# An antibody Fv against a Spirochaetota Hpt domain

The target's only histidine sits on a helix in the middle of the binding site. The target is an Hpt domain-containing protein from Spirochaetota, possibly just one domain of it. All structures and outcomes here were computed, and none was checked by experiment.

Target: MMLQFWTMNNPAYPFIENLDEVLERLGGNKALLMKLLGKFGTAYRESGAELIRLLREGQREEAYRLVHSIKGVSSNLGIGALYRSAIELEQKMKSGAYDPLLPETVAFCAELDVTLKYL

Starting Fv: VH: QVQLVQSGGGLVQPGGSLRVSCAASGFTLNDYNMDWVRQAPGKGFEWVGRSNRLLSIWTTEYAASVRGRFTISRHTSEDLLYLELNTVKTEDTAVYFCARGFSLSDPLSFGTYGLDIWGQGTMVTVSS VL: DIQMTQSPSSVSASVGDRVIITCRASQGISDDLAWYQQKPGRAPRLLIYDASTLLSGVPSRFSGRGSGTEFTLTINSLQPEDFATYYCQQSYFGLPTFGGGTKVEIK

Computed backbone of the complex, before any changes:
Amino acid sequence: MMLQFWTMNNPAYPFIENLDEVLERLGGNKALLMKLLGKFGTAYRESGAELIRLLREGQREEAYRLVHSIKGVSSNLGIGALYRSAIELEQKMKSGAYDPLLPETVAFCAELDVTLKYL
Amino acid sequence: QVQLVQSGGGLVQPGGSLRVSCAASGFTLNDYNMDWVRQAPGKGFEWVGRSNRLLSIWTTEYAASVRGRFTISRHTSEDLLYLELNTVKTEDTAVYFCARGFSLSDPLSFGTYGLDIWGQGTMVTVSS
Amino acid sequence: DIQMTQSPSSVSASVGDRVIITCRASQGISDDLAWYQQKPGRAPRLLIYDASTLLSGVPSRFSGRGSGTEFTLTINSLQPEDFATYYCQQSYFGLPTFGGGTKVEIK
Repeated sequence: MMLQFWTMNNPAYPFIENLDEVLERLGGNKALLMKLLGKFGTAYRESGAELIRLLREGQREEAYRLVHSIKGVSSNLGIGALYRSAIELEQKMKSGAYDPLLPETVAFCAELDVTLKYL
Repeated sequence: QVQLVQSGGGLVQPGGSLRVSCAASGFTLNDYNMDWVRQAPGKGFEWVGRSNRLLSIWTTEYAASVRGRFTISRHTSEDLLYLELNTVKTEDTAVYFCARGFSLSDPLSFGTYGLDIWGQGTMVTVSS
Repeated sequence: DIQMTQSPSSVSASVGDRVIITCRASQGISDDLAWYQQKPGRAPRLLIYDASTLLSGVPSRFSGRGSGTEFTLTINSLQPEDFATYYCQQSYFGLPTFGGGTKVEIK
């Protein structure tokens, strides 16, 4: 109850953690943030499917680079859940686990879908 | 050789302004994220801000301590990075370093952070 | 902001000694940690990023370990050029922050 009430005070971008701080870091520029989020949607719209394709085709370096890129952008835009799921998947990839059915792969793609739903 | 050469700085009164410049040599500045980091005399480091290209859009970000007072900019054709300090306070007294992040053209640069080339530092003293 | 606590603040050591420097984060930061070396009057030098990856050209006597909240920089056989101050820096979600530094001095 209390947590849901708190979350409802961030209605436009619930997937961004500490939205006020992200905006202040960008100089308070709401238009810039909206433009960056639009570019995020365009750049990564098909990336869940692309990641699965790359993993099935054994294209490990490209799969890693895609996850790593999304990790970096998520950090810059304050997309915390996606960022953390990218970290978990990236650590599995560093250990040699490149598998489209891996729980970390599934969770990453799900978090990406959640973010993209609002874009 | 790859280097960053700084200029500017000096003595400024509280409430004043000055500019620190950072020139890239041996690489193209606009291919990299660029940070400003400061070190007060006898102290550790404080990150000041970053000029980044995020999703093909140039962005600037600032530490809370300097927001609204400092401006980072690039000269698009001359491999120059600027830090403009406005409305300075005595707390801004420090050596200011520009520093290069990893390449913007490498997808692995997103989410990897390290400042691999640093300028020599520029002293800024804010005193009456 | 994520607080980085570095220890010890200084250490006296002799050439050939093994030196261990510790950095603790106020929350988990995965492996998003860098180590820098700074000599007096000079700019810092990046040694290690991603907690354990040596930058090209850094001597192999330097190594980094850790994940989460606890990280170490080890100098396995201290050389005369290693007397300097060492700083950690986190780059996890949000704004980067630095540790307070560890000065390595000649004994």

Numbering is sequential along each chain. Binder residues are marked VH or VL, and unmarked residues are the target's. In the starting model, CDR-H3 lay against the histidine, H68, while CDR-H2 covered a hydrophobic patch around L36 and the light chain met Y83.

## The heavy-chain loops and the L36 patch

Step 1 was VH L55I + G111L. VH L55 had rested against L36, K39, F40 and V73, while VH G111 grazed H68, K71 and G72. Set against the starting design, the variant was predicted to be a much weaker binder and was dropped. It could not be placed reliably on the target. Isoleucine's early branch may have fitted the patch poorly, or leucine may have been unsuitable beside the histidine helix.

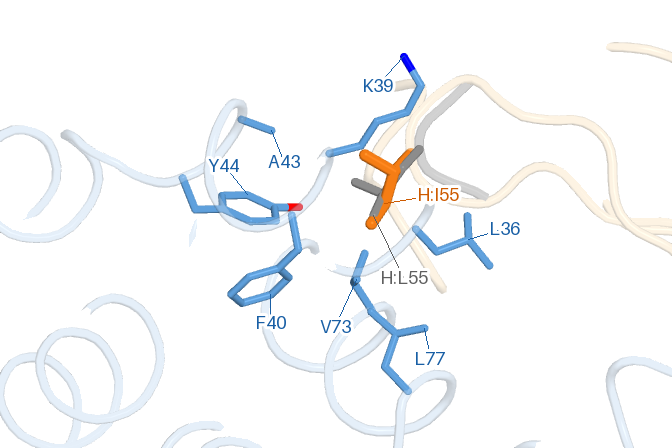
VH L55I near L36, K39, F40 and V73, with the old side chain gray, the new one orange and target residues blue. Throughout, dashed lines are the polar contacts of just the one model drawn; only those that persist from model to model count as bonds in the text.

Step 2 combined VH L55S + L108F with VL D32L. Besides VH L55 in its patch, this involved VH L108, which touched Y64 and R65 and hydrogen-bonded to H68 through its backbone, and VL D32, which hydrogen-bonded to Y83. The replacements sharply weakened predicted binding and were discarded. No dependable complex emerged. Serine offers little nonpolar surface and leucine cannot make aspartate's hydrogen bond, so either could have contributed.

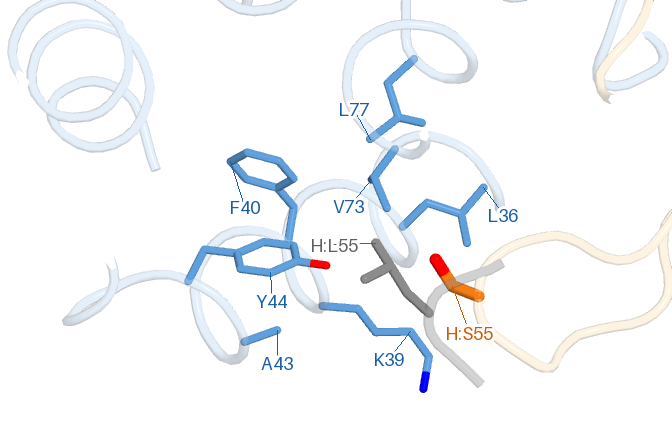
VH L55S beside target L36, K39, F40 and V73.

Step 3 tried VH I57F + P107D. VH I57 had leaned on K35, L36 and K39, and VH P107 on R65. With this pair, the target was expected to be held far more weakly, so the starting design stayed. The binding position was uncertain, leaving no contacts to explain the loss. A bulky ring or the removal of proline's backbone restraint might have been responsible.

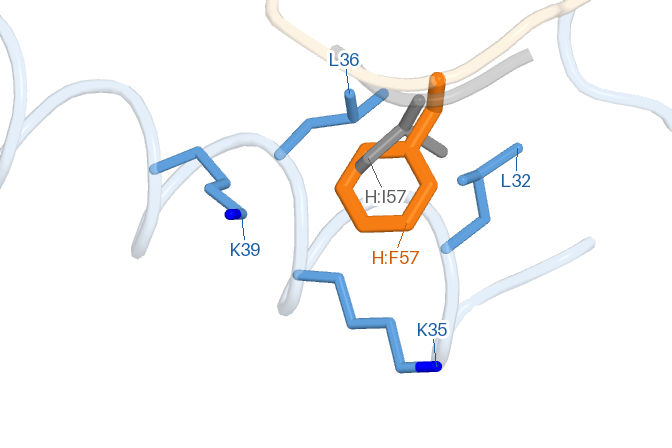
VH I57F beside target L32, K35, L36 and K39.

Step 4 paired VH L108Y with VL I29L. VH L108 had met Y64, R65 and H68, whereas VL I29 had no lasting target contact. My read of the prediction was a gain in affinity, and the variant became the current lead. The tyrosine lay against Y64 and R65 and hydrogen-bonded to target E61, while VL L29 stayed off the target. The backbones of VL F93 and G94 gained hydrogen bonds to S75, although VH N52 lost its bond to N76 and VL D32 its bond to Y83. A ring with a polar tip plausibly suited this partly charged surface.

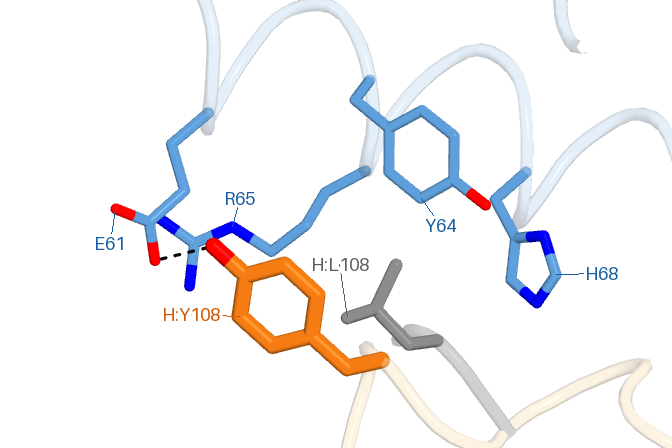
VH L108Y among target E61, Y64, R65 and H68.

Step 5 was VH L54Y + L55N. Together these leucines had covered L36, K39, F40, V73, N76 and L77. The modeling suggested much looser binding than the current lead's, and the pair was rejected. No trustworthy arrangement was found. Tyrosine may have crowded the patch, and asparagine would have put a polar amide against greasy side chains.

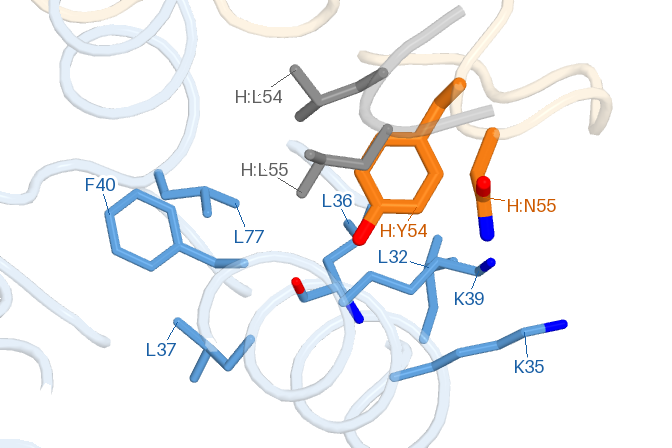
VH L54Y + L55N laid onto the earlier design's pose, near target L36, K39, F40 and L77.

## The light-chain loops and the Y83 face

Step 6 joined VH I57M to VL F93L. VH I57 had touched K35, L36 and K39. VL F93 had spread across E17, S75, G78, G80 and Y83, with a backbone hydrogen bond to S75. The variant was predicted to bind about as well as the current lead, which stayed. Methionine kept the old contacts and reached L32. Leucine covered only G78 and Y83, but its backbone bonded to R25 and S75. Both sites apparently tolerated another sizable hydrophobic residue, though opposing effects could have cancelled.

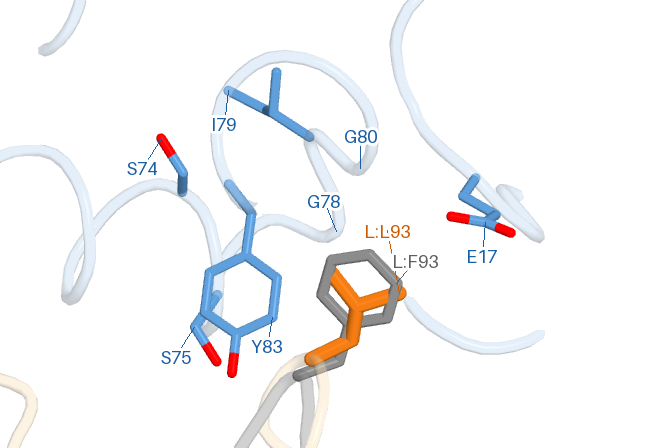
VL F93L near target S75, G78, G80 and Y83.

Step 7 introduced VH S56D and VL S30D. VH S56 had no persistent contact, and VL S30 only brushed I87. The pair strengthened predicted binding and was carried forward. VH D56 remained clear of the target, while VL D30 formed a salt bridge with K71, hydrogen-bonded to Y83 and rested on I87. These interactions probably outweighed repulsion from nearby E90, although an indirect contribution from VH D56 could not be excluded.

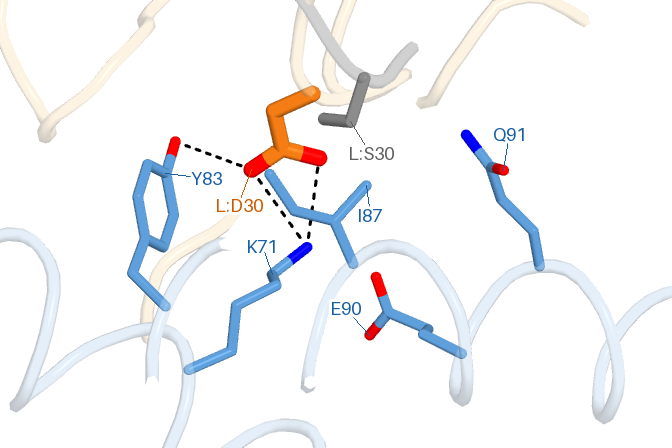
VL S30D among target K71, Y83, I87 and E90.

Step 8 combined VH T112S with VL Y92W + F93P. VH T112 had hydrogen-bonded to H68, and VL Y92 had touched Y83. VL F93 had covered S75, G78, G80 and Y83, with backbone bonds to R25 and Y83. Adopting these was expected to weaken the hold on the target greatly, so they were set aside. Serine hardly reached H68, tryptophan met S75 and Y83, and proline made no stable contact. VH R67 also lost a salt bridge to E21. Proline lacks both the ring's reach and a backbone NH, making it a likely contributor.

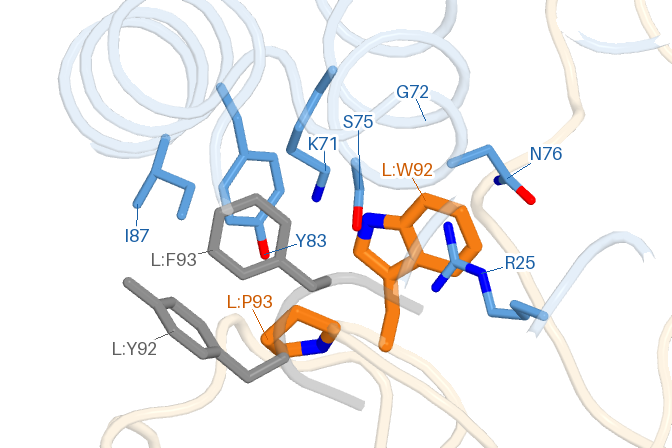
VL Y92W + F93P near target R25, S75 and Y83.

Step 9 tested VL D30G + D31L. VL D30 had engaged K71, Y83 and I87, and VL D31 had hydrogen-bonded to Q91. I read the prediction as no real difference in affinity, and the current lead stood. Glycine only skimmed I87 and Q91, while leucine settled against Q91 and K94. The new packing and the removal of a charge beside E90 may have offset the lost polar bonds.

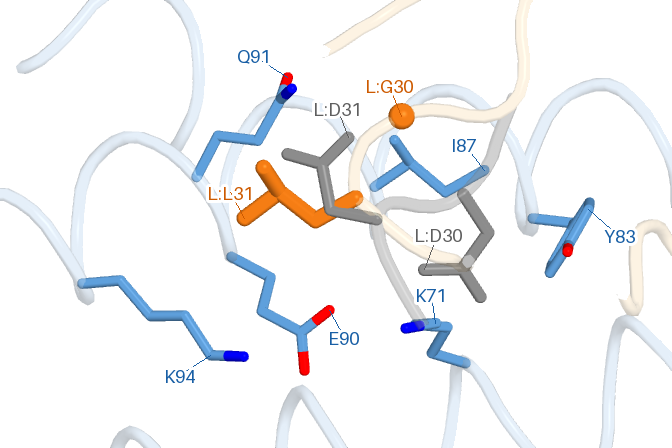
VL D30G + D31L near target K71, I87, E90, Q91 and K94.

## The H68 helix and its flanks

Step 10 was VH I57G + Y113F. VH I57 had lain along K35, L36 and K39, and VH Y113 had hydrogen-bonded to N76. The calculations pointed to far looser binding, and neither replacement was kept. The variant found no convincing position. Glycine removed a whole hydrophobic side chain and phenylalanine removed a hydroxyl, so both were plausible causes.

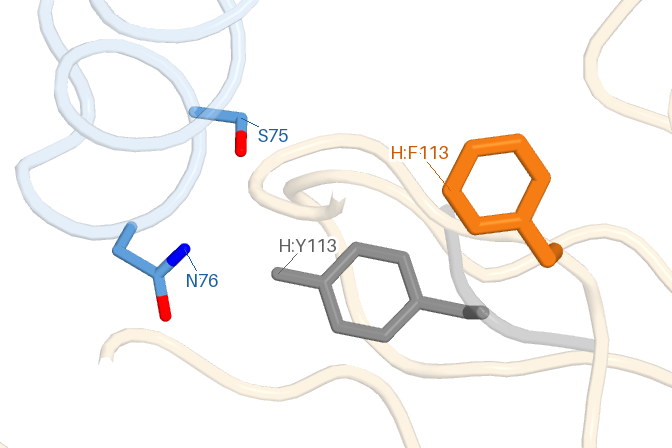
VH Y113F laid onto the earlier design's pose, beside target S75 and N76.

Step 11 brought together VH N52H + L104I and VL D31N. VH N52 had marginal contact with N76, VH L104 had no steady partner, and VL D31 hydrogen-bonded to Q91. The variant was predicted to be a stronger binder and became the current lead. Contacts at all three positions were essentially unchanged, so they did not explain the gain. Elsewhere, VH R50 bonded to N76 and VL F93 regained a backbone bond to S75, while VH Y108 let go of target E61. The loops may have settled differently.

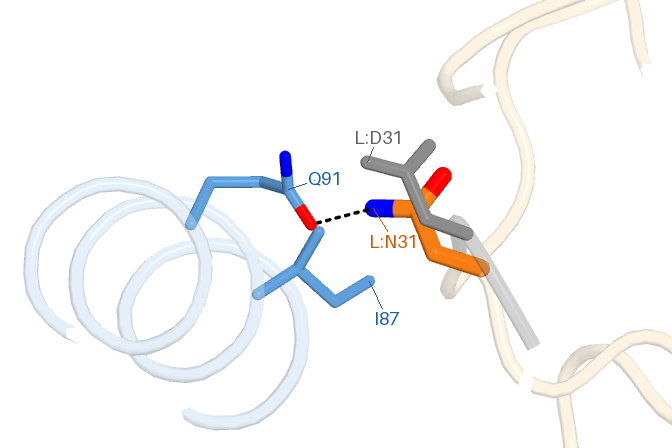
VL D31N beside target I87 and Q91.

Step 12 made VH F110N + G111N. VH F110 had rested on G72 and V73, and the backbone of VH G111 had bonded to H68. These CDR-H3 replacements strengthened modeled binding and were adopted. VH N110 left the target, but VH N111 kept the H68 bond, lay against S69 and G72, and hydrogen-bonded to the V73 backbone. New links also joined VH D106 to R65, VH P107 to S69 and VL D50 to Y64. A small amide probably suited the helix backbone left accessible around G72.

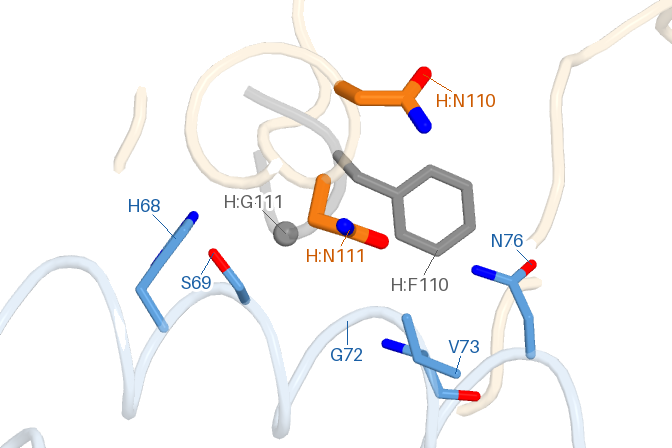
VH F110N + G111N along target H68, S69, G72 and V73.

Step 13 tried VH P107H + Y108D. Both old residues had made backbone hydrogen bonds to S69, and the tyrosine had covered Y64, R65 and H68. With these in place, the target was expected to be held more weakly, so the current lead remained. Histidine made no lasting contact, aspartate scarcely met S69, and the salt bridge from VH D106 to R65 disappeared. Losing the ring's surface and proline's rigidity probably unsettled the loop.

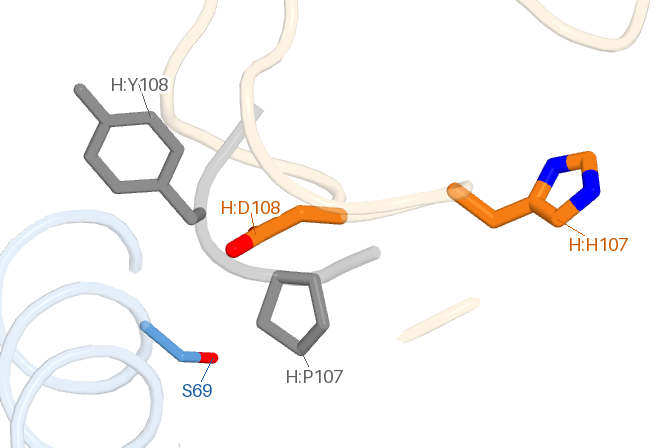
VH P107H + Y108D near target S69, with the old binder laid onto the new pose.

Step 14 was VL D50S + F93I. VL D50 had hydrogen-bonded to Y64 and formed a salt bridge with K94, despite lying near E90. VL F93 had covered G78, G80 and Y83, with backbone bonds to R25, S75 and Y83. My read of the model was a loss in affinity, and the pair was not kept. Serine fell out of contact, and isoleucine retained only the S75 bond and packing against Y83. Since leucine had been tolerated at VL 93, the lost salt bridge or isoleucine's different shape seemed likelier causes than the missing ring alone.

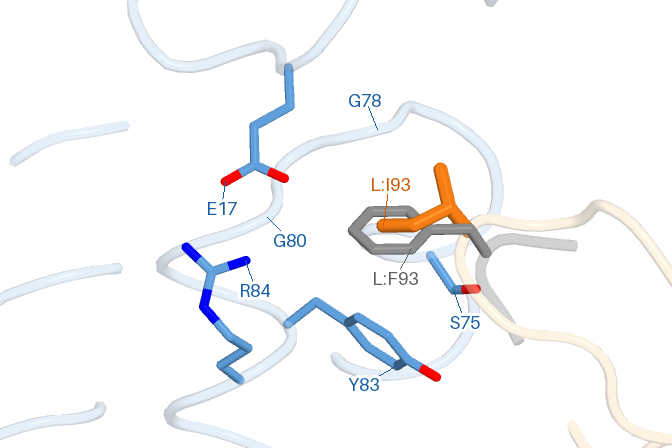
VL F93I near target S75, G78, G80 and Y83.

## The interface as a whole

The best design came from step 12. It carried VH N52H + S56D + L104I + L108Y + F110N + G111N and VL I29L + S30D + D31N. Its modeled interface was confident, and it was predicted to bind far better than the start.

Final Fv: VH: QVQLVQSGGGLVQPGGSLRVSCAASGFTLNDYNMDWVRQAPGKGFEWVGRSHRLLDIWTTEYAASVRGRFTISRHTSEDLLYLELNTVKTEDTAVYFCARGFSISDPYSNNTYGLDIWGQGTMVTVSS VL: DIQMTQSPSSVSASVGDRVIITCRASQGLDNDLAWYQQKPGRAPRLLIYDASTLLSGVPSRFSGRGSGTEFTLTINSLQPEDFATYYCQQSYFGLPTFGGGTKVEIK

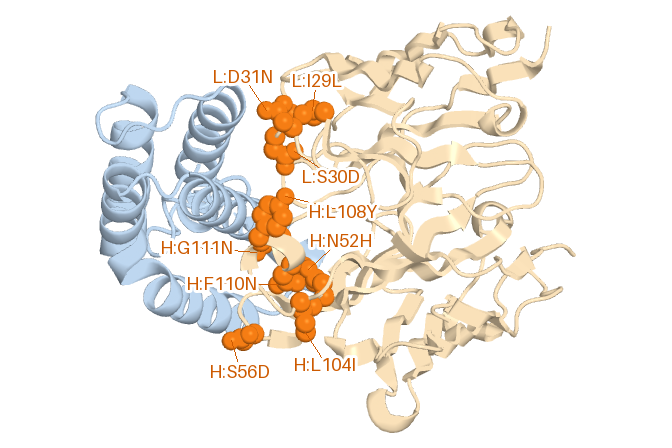
The final complex, with the target pale blue, the binder pale orange and side chains that differ from the start as orange spheres.

No replacement was tested alone, so the preferences at each position are inferences. On the L36, F40 and V73 patch, the predictions favored leucines at VH 54 and 55, with isoleucine or methionine at VH 57. Along the H68 helix, they favored proline at VH 107, tyrosine at VH 108, asparagine at VH 111 and threonine at VH 112. On the Y83 face, they favored phenylalanine or leucine at VL 93 and aspartate at VL 30, though glycine there matched it when paired with VL L31. Salt bridges from VH E61, R67 and D106 and VL D50 edged the site, reaching R25, E21/E24, R65 and K94 respectively.

The predictions argued for avoiding changes at VH 55, since every variant with one fared far worse. They also disfavored combinations with glycine or phenylalanine at VH 57, aspartate at VH 108, or proline or isoleucine at VL 93.